# Mutating a helical minibinder against a LysM protein

The starting design is a 90-residue minibinder of two helices, both lying against the target, the bacterial peptidoglycan-binding protein LysM. All structures and binding effects described here are predictions, not measurements.

Target: MFPTLDIQQPRPFDLVGSTILIAGNAAGFEGTLSITVSEGHDEVTGIASVGSLGLRQFQASIYIPDATAFQLTRIFVTIADDTGNENGPSVVIPVLFGPRILAGYSGWQPYTVRAGDTLTGIAQSQYGNADFQPIADANQNTLANPDLIFPGQILRIPRNDI

Starting design: MKLSKKERREFIEELEKLAGEYEEKADEIEKEFGEMMERLEEKFKKSNKGDREELIEEREEYEEEFKKKLDRIEEFFLSRIDELIKKAKQ

Modelled complex:
Amino acid sequence: MFPTLDIQQPRPFDLVGSTILIAGNAAGFEGTLSITVSEGHDEVTGIASVGSLGLRQFQASIYIPDATAFQLTRIFVTIADDTGNENGPSVVIPVLFGPRILAGYSGWQPYTVRAGDTLTGIAQSQYGNADFQPIADANQNTLANPDLIFPGQILRIPRNDI
Amino acid sequence: MKLSKKERREFIEELEKLAGEYEEKADEIEKEFGEMMERLEEKFKKSNKGDREELIEEREEYEEEFKKKLDRIEEFFLSRIDELIKKAKQ
Repeated sequence: MFPTLDIQQPRPFDLVGSTILIAGNAAGFEGTLSITVSEGHDEVTGIASVGSLGLRQFQASIYIPDATAFQLTRIFVTIADDTGNENGPSVVIPVLFGPRILAGYSGWQPYTVRAGDTLTGIAQSQYGNADFQPIADANQNTLANPDLIFPGQILRIPRNDI
Repeated sequence: MKLSKKERREFIEELEKLAGEYEEKADEIEKEFGEMMERLEEKFKKSNKGDREELIEEREEYEEEFKKKLDRIEEFFLSRIDELIKKAKQ
């Protein structure tokens, strides 16, 4: 099995918000890929957990804090296998930063927590899988513990298509 | 200054349409390049040492042409997207 990067989301020129959802089928050195979101002057970095001995379907997200002050409408998501001191493969995906294009654009929708909800259950209903990390990332100012959500609490649910 | 929900949806739909057109064109260019590379690989299998320098130059030519074609369609679609964004900000 050889490392490859098949990035399925975001697509080139997708409209994205402050939490960018990333998905694909990939492998990397020690099961790790780097993620960089940049407009050229400023950048935000993160990592993704992927396959190490073979390709594995993965999800990740990267959060752009309000203080990061991205000013351009086009930004670049770079996903790379570059943590092992080798020139591994990389993919650069141009995307459109919605907050700079549409007034009031957030890239998330509000969800009111109901009795019996868990982040895992909400992720399953919203995304079709149990990976709640995008929700946790988008609510990190109000959600110190993913296991502690309460009825009536309003969560930001990231979506790339709004 | 703020678009209505209907106007916002229409703007997003138009962006998605442009992105889809870009991807379709890029896929066509990648398929064409892949077919050319397969032909070159077969020539390499049949080549002697003298022919290989010529085949390497041919490969570099195709790679450069491929990069230029992708750059051109990216620039074209970026221009169309920039026009759409400019309209949305007015």

On the binder's first helix, Arg8, Phe11, Ile12 and Leu15 cover a hydrophobic patch formed by target Leu15, Leu96, Ile101, Leu102 and Tyr105. Binder Tyr22 rests on target Pro12 and Phe13, and binder Glu23 pairs with target Arg11. From the second helix, Leu78 and Ile81 meet target Phe13, Ile85 meets target Ile101, and Lys89 hydrogen-bonds to the backbone of target Arg100.

Each variant is built from, and compared with, the best design so far, called the working design. Residues belong to the binder unless marked as the target's.

## Phe11Lys/Leu15Val/Glu23Lys

The predicted binding outlook for Phe11Lys/Leu15Val/Glu23Lys is neutral. The pose shifts: Lys11 gives up target Leu102 but hydrogen-bonds to the backbone of target Ile101, while the shorter Val15 loses target Leu96. Lys23 trades a salt bridge with target Arg11 for one with target Asp14. Gains and losses seem to cancel, and the working design stands.

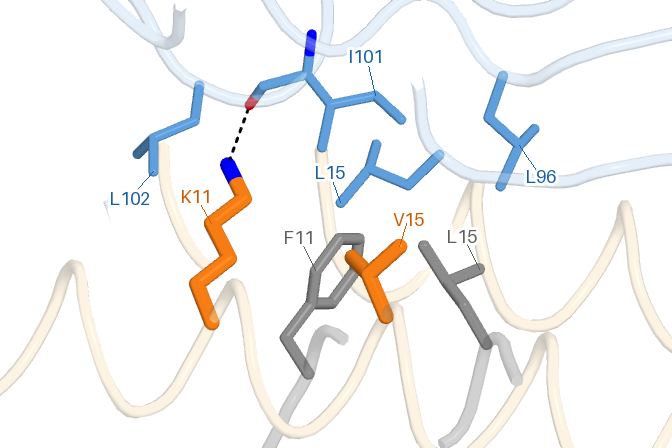
Leu15Val and Phe11Lys near target Leu15, Leu96, Ile101 and Leu102, with old side chains gray, new ones orange and target residues blue. Dashes in these pictures mark polar contacts in a single prediction; the description keeps to bonds found in a majority of the models.

## Arg8Lys/Phe11Lys/Glu74Arg

The Arg8Lys/Phe11Lys/Glu74Arg variant is predicted to bind less tightly than the working design. It has no reliable pose. Lys11 was tolerated in the previous combination, so suspicion falls on losing Arg8's packing against target Leu102 and Tyr105, or on placing a positive charge near target Arg74.

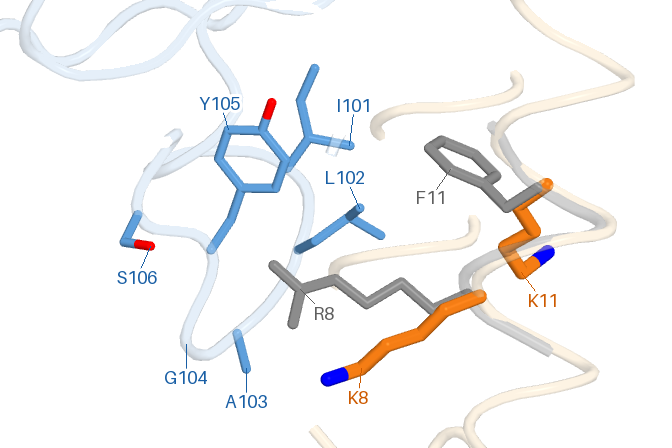
Arg8Lys and Phe11Lys, laid onto the earlier pose, near target Ile101, Leu102 and Tyr105.

## Lys2Arg/Leu15Trp/Phe77Gln

Modeled next is Lys2Arg/Leu15Trp/Phe77Gln, which appears to impair binding. No dependable pose emerges. Lys2 and Phe77 had little or no target contact, whereas Leu15 sat against target Leu15 and Leu96, where tryptophan may be too bulky.

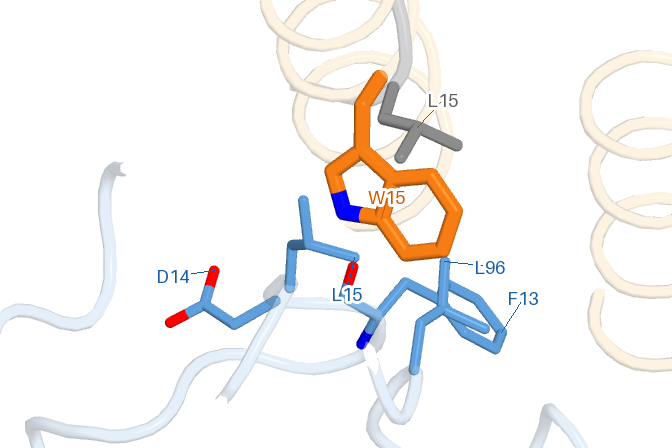
Leu15Trp, laid onto the earlier pose, near target Phe13, Leu15 and Leu96.

## Arg8Ala/Ile85Ser

Arg8Ala/Ile85Ser is predicted to be unfavorable, and its placement is uncertain. Alanine probably cannot reach target Leu102 and Tyr105 as arginine did, and small, polar serine is a poor partner for target Ile101. Either could account for the result.

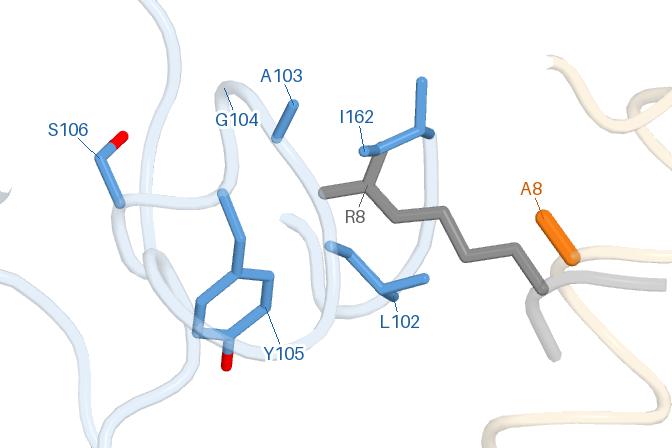
Arg8Ala near target Leu102, Ala103 and Tyr105.

## Glu16Ala/Ala19Val/Glu74Ser

For Glu16Ala/Ala19Val/Glu74Ser, the predicted consequence is a loss in complex formation. The binder finds no settled position. All three original residues only grazed the target, so their contacts offer little explanation, though valine might crowd target Pro12 and Phe13.

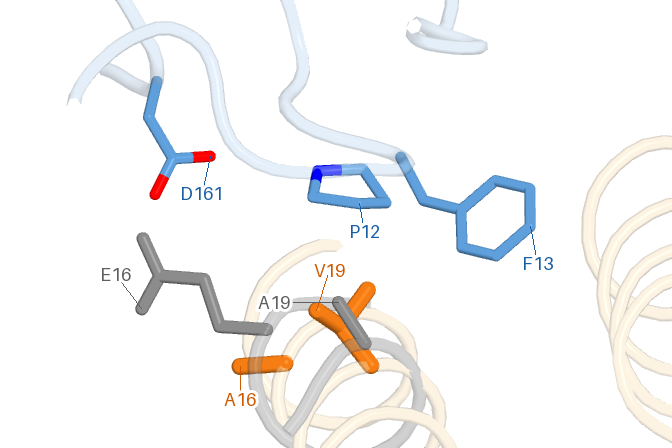
Ala19Val and Glu16Ala near target Pro12, Phe13 and Asp161.

## Glu13Arg/Tyr62Glu

The binder with Glu13Arg/Tyr62Glu is expected to bind more avidly, and it becomes the working design. Glu13 had no lasting contact, but Arg13 forms a salt bridge with target Asp137, and its backbone hydrogen-bonds to target Gln140. Arg9 also engages target Asp131 and Pro134. Position 62 stays clear of the target, so the likelier cause is a positive charge now facing an acidic surface.

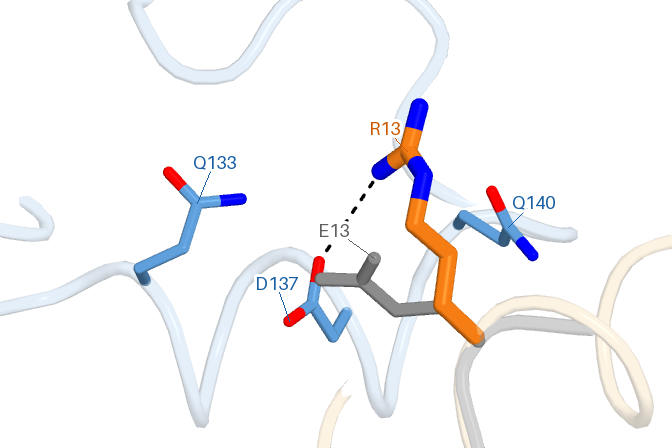
Glu13Arg near target Gln133, Asp137 and Gln140, with the old binder laid onto the new pose.

## Met1Glu/Phe11Tyr/Tyr22Leu

The computed binding outlook for Met1Glu/Phe11Tyr/Tyr22Leu is strongly negative. Tyr11 gains a hydrogen bond to the backbone of target Ile101 but stops packing on that residue and on target Leu15. Leu22 exchanges target Pro12 for Leu96, and Glu1 makes no stable contact. The pose shifts and Arg13 loses its bond to target Gln140, suggesting that the new contacts do not repay the displacement.

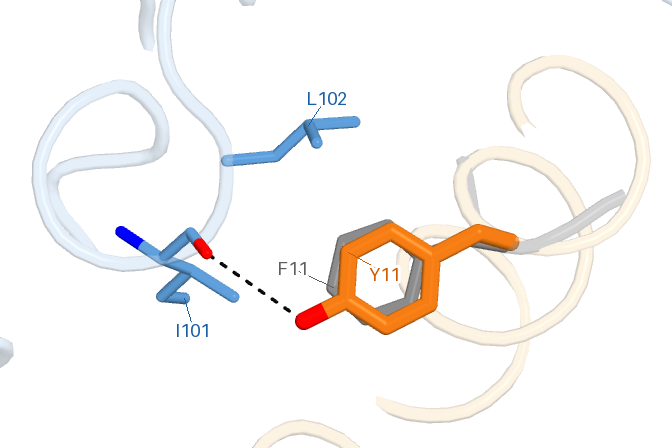
Phe11Tyr near target Ile101 and Leu102, with the old binder laid onto the new pose.

## Phe11Leu/Glu16Thr/Glu41Asn

The Phe11Leu/Glu16Thr/Glu41Asn variant is predicted to bind more tightly, and it is carried forward. Thr16 forfeits glutamate's salt bridge with target Arg156 but removes a negative charge beside target Asp14, while staying in contact with target Gln140 and Asn141. Leu11 keeps only target Leu102, yet neighboring Ile12 now reaches target Leu15 and Tyr105. Asn41 lies outside the interface. Reduced repulsion and closer seating may both contribute.

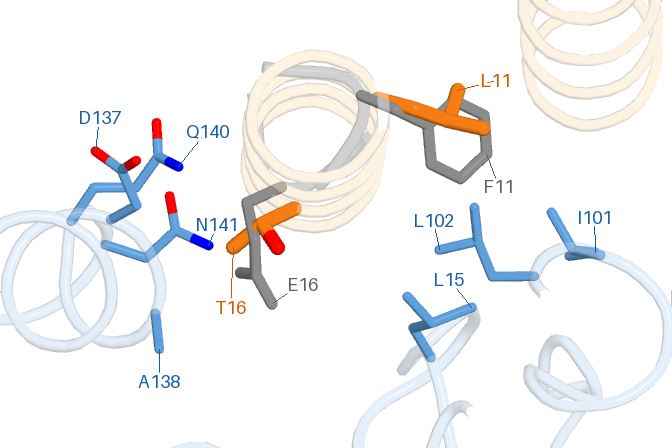
Glu16Thr and Phe11Leu near target Leu102, Gln140 and Asn141.

## Lys5Arg/Ala19Ile/Lys89Pro

Modeled here is Lys5Arg/Ala19Ile/Lys89Pro, which appears to impair binding severely. Arg5 loses target Ile162, and proline cannot reproduce lysine's hydrogen bonds to the backbone of target Arg100 and Ile101. Ile19 adds contact with target Leu96, but Ile12 loses target Leu15 and Tyr22 loses target Pro12. The extra bulk may be unseating the helix.

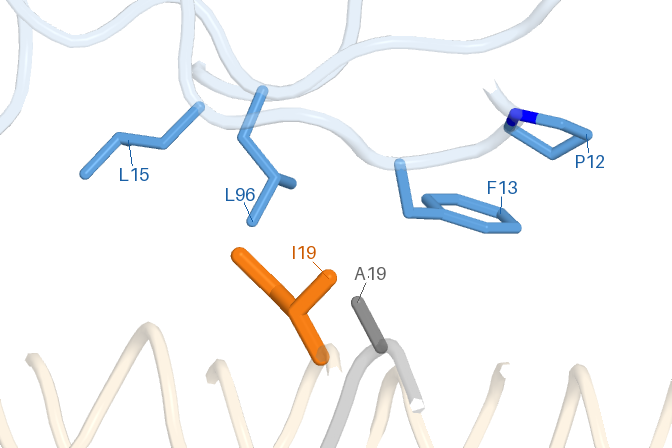
Ala19Ile near target Pro12, Phe13 and Leu96.

## Ile12Thr/Leu15Arg/Glu23Asn

Ile12Thr/Leu15Arg/Glu23Asn is computed to be highly unfavorable, with no trustworthy pose. Threonine and arginine bring polarity and charge to the patch around target Leu15 and Leu102, a plausible cause. Asparagine also cannot keep the salt bridge with target Arg11, although the Glu23Lys variant managed without that pairing.

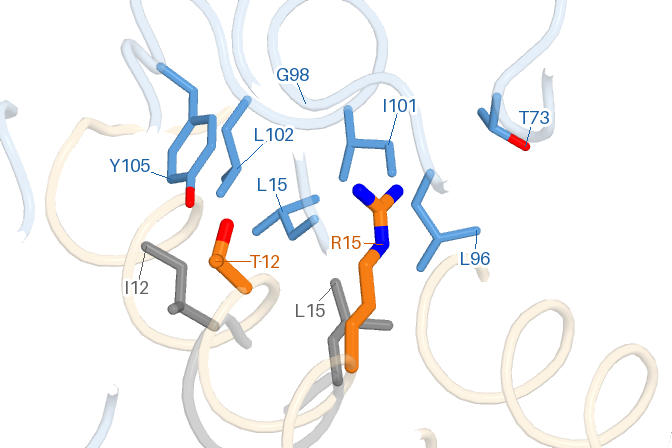
Leu15Arg and Ile12Thr, laid onto the earlier pose, near target Leu15, Leu96, Leu102 and Tyr105.

## Phe77Tyr/Leu78Tyr/Lys89Tyr

For Phe77Tyr/Leu78Tyr/Lys89Tyr, the predicted consequence is a gain, making this the working design. Tyr78 keeps leucine's contacts with target Phe13 and Arg74, extends to target Leu96, and hydrogen-bonds to target Thr73. Nearby, Glu74 and Glu75 form salt bridges with target Arg74. Tyr77 still only brushes target Phe13, and Tyr89 retains just the bond to the backbone of target Ile101. Position 78, with its ring and hydroxyl, is thus the likeliest contributor.

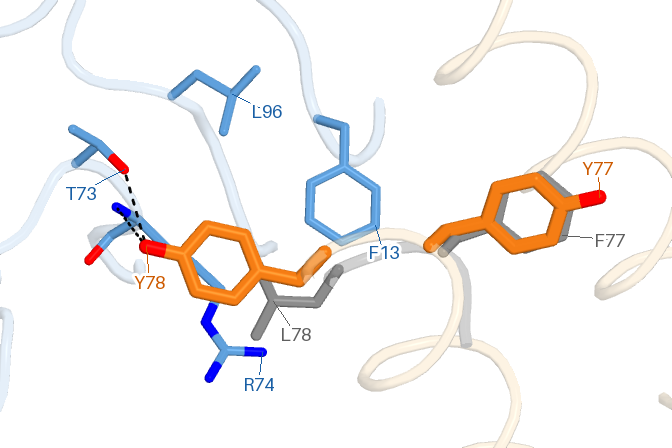
Leu78Tyr and Phe77Tyr near target Phe13, Thr73, Arg74 and Leu96.

## Lys17Arg/Phe44Asp/Arg80Lys

The binder with Lys17Arg/Phe44Asp/Arg80Lys is expected to bind about as avidly as the working design, which is retained. Position 17 keeps its charge and remains at the fringe, near target Gln140 and now Asn141. Positions 44 and 80 make no lasting target contact.

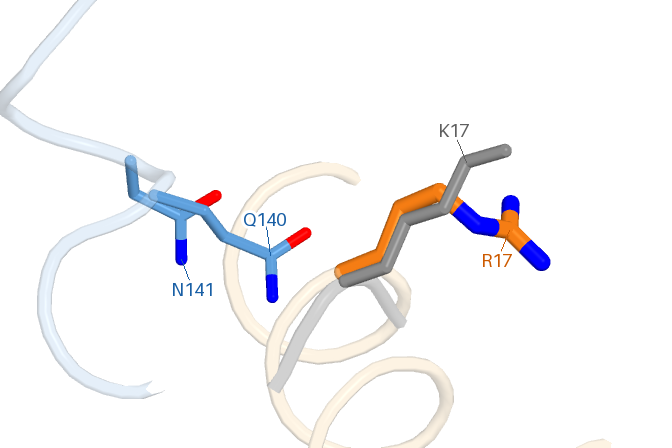
Lys17Arg near target Gln140 and Asn141.

## Gly20His/Tyr78Val/Ile85Ala

The predicted binding outlook for Gly20His/Tyr78Val/Ile85Ala is strongly negative. Val78 loses target Leu96 and Thr73, and Glu74 no longer pairs with target Arg74. Ala85 still touches target Ile101 but offers less surface. His20 presses on target Asn141, while Thr16 loses its hydrogen bond there. The result fits an important role for Tyr78 without isolating it.

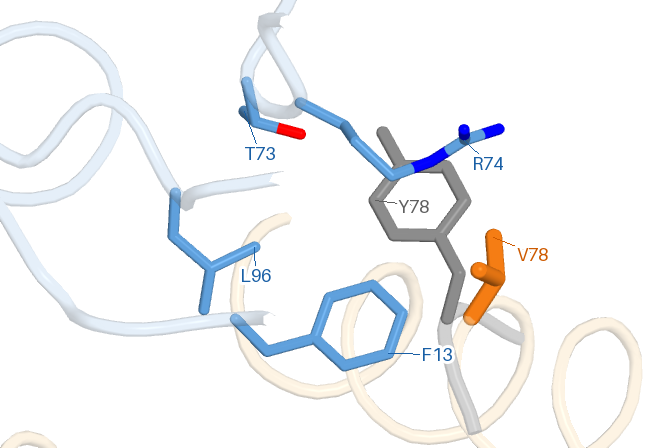
Tyr78Val near target Phe13, Thr73, Arg74 and Leu96.

## Arg8Tyr/Arg9Ala/Glu74Asp

The Arg8Tyr/Arg9Ala/Glu74Asp variant is predicted to bind far less tightly, and its pose is unresolved. Arg8 had packed on target Leu102 and Ile162 and bonded to the backbone of target Ala103. Ala9 cannot replace the salt bridges to target Asp131 and Asp161, and aspartate may be too short to span target Phe13, Pro94 and Arg74.

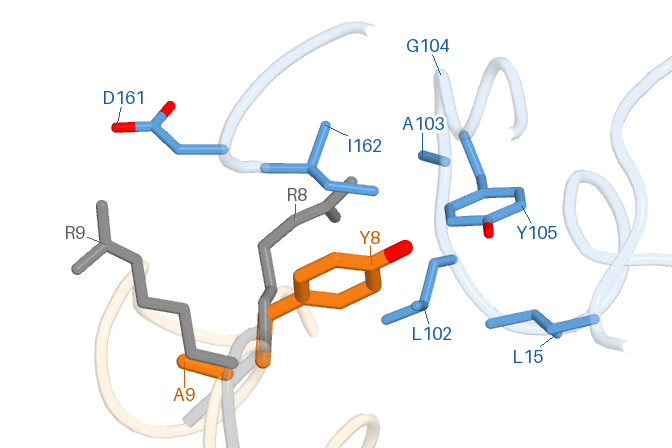
Arg8Tyr and Arg9Ala, laid onto the earlier pose, near target Leu102, Ala103, Asp161 and Ile162.

## Lys31Ala/Leu40Ile/Arg52Lys

As modeled, Lys31Ala/Leu40Ile/Arg52Lys appears to leave binding essentially unaffected. None of these positions holds a contact with the target before or after mutation, and the working design stays.

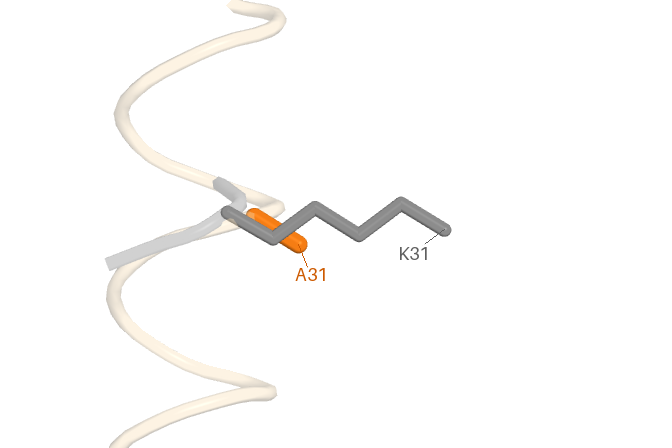
Lys31Ala, with no target residue close enough to be drawn.

## The resulting design

The best design combines Glu13Arg/Tyr62Glu, Phe11Leu/Glu16Thr/Glu41Asn and Phe77Tyr/Leu78Tyr/Lys89Tyr. It is predicted to bind far better than the starting design, through a confidently modeled interface.

Final design: MKLSKKERRELIRELTKLAGEYEEKADEIEKEFGEMMERLNEKFKKSNKGDREELIEEREEEEEEFKKKLDRIEEFYYSRIDELIKKAYQ

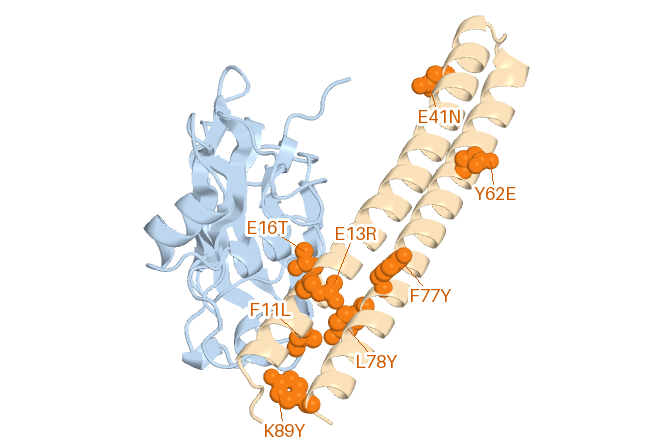
The final complex, with the target pale blue, the binder pale orange and side chains that differ from the start as orange spheres.

## What the target wants

Because mutations were always combined, preferences at single positions are inferences. The predictions favor a hydrophobic core of Leu11, Ile12, Leu15, Ile81 and Ile85 against target Leu15, Leu96, Ile101 and Leu102. Around target Phe13, they favor a small Ala19 and aromatic Tyr22 and Tyr78, the latter also bonding to target Thr73.

At the rim, they favor complementary charges: Lys5, Arg9 and Arg13 toward target Asp161, Asp131 and Asp137, and Glu23, Glu74 and Glu75 toward target Arg11 and Arg74. Neutral Thr16 suits target Gln140 and Asn141, while Arg8 and a hydrogen-bonding residue at 89 engage the target backbone.

The predictions argue against replacing Arg8 or Glu74, enlarging Ala19, shrinking Tyr78 or Ile85, and placing tryptophan or arginine at 15 or proline at 89. Variants confined to positions outside the interface or at its fringe make little predicted difference, except for Glu16Ala/Ala19Val/Glu74Ser and Glu13Arg/Tyr62Glu, which show that residues at the edge can still matter.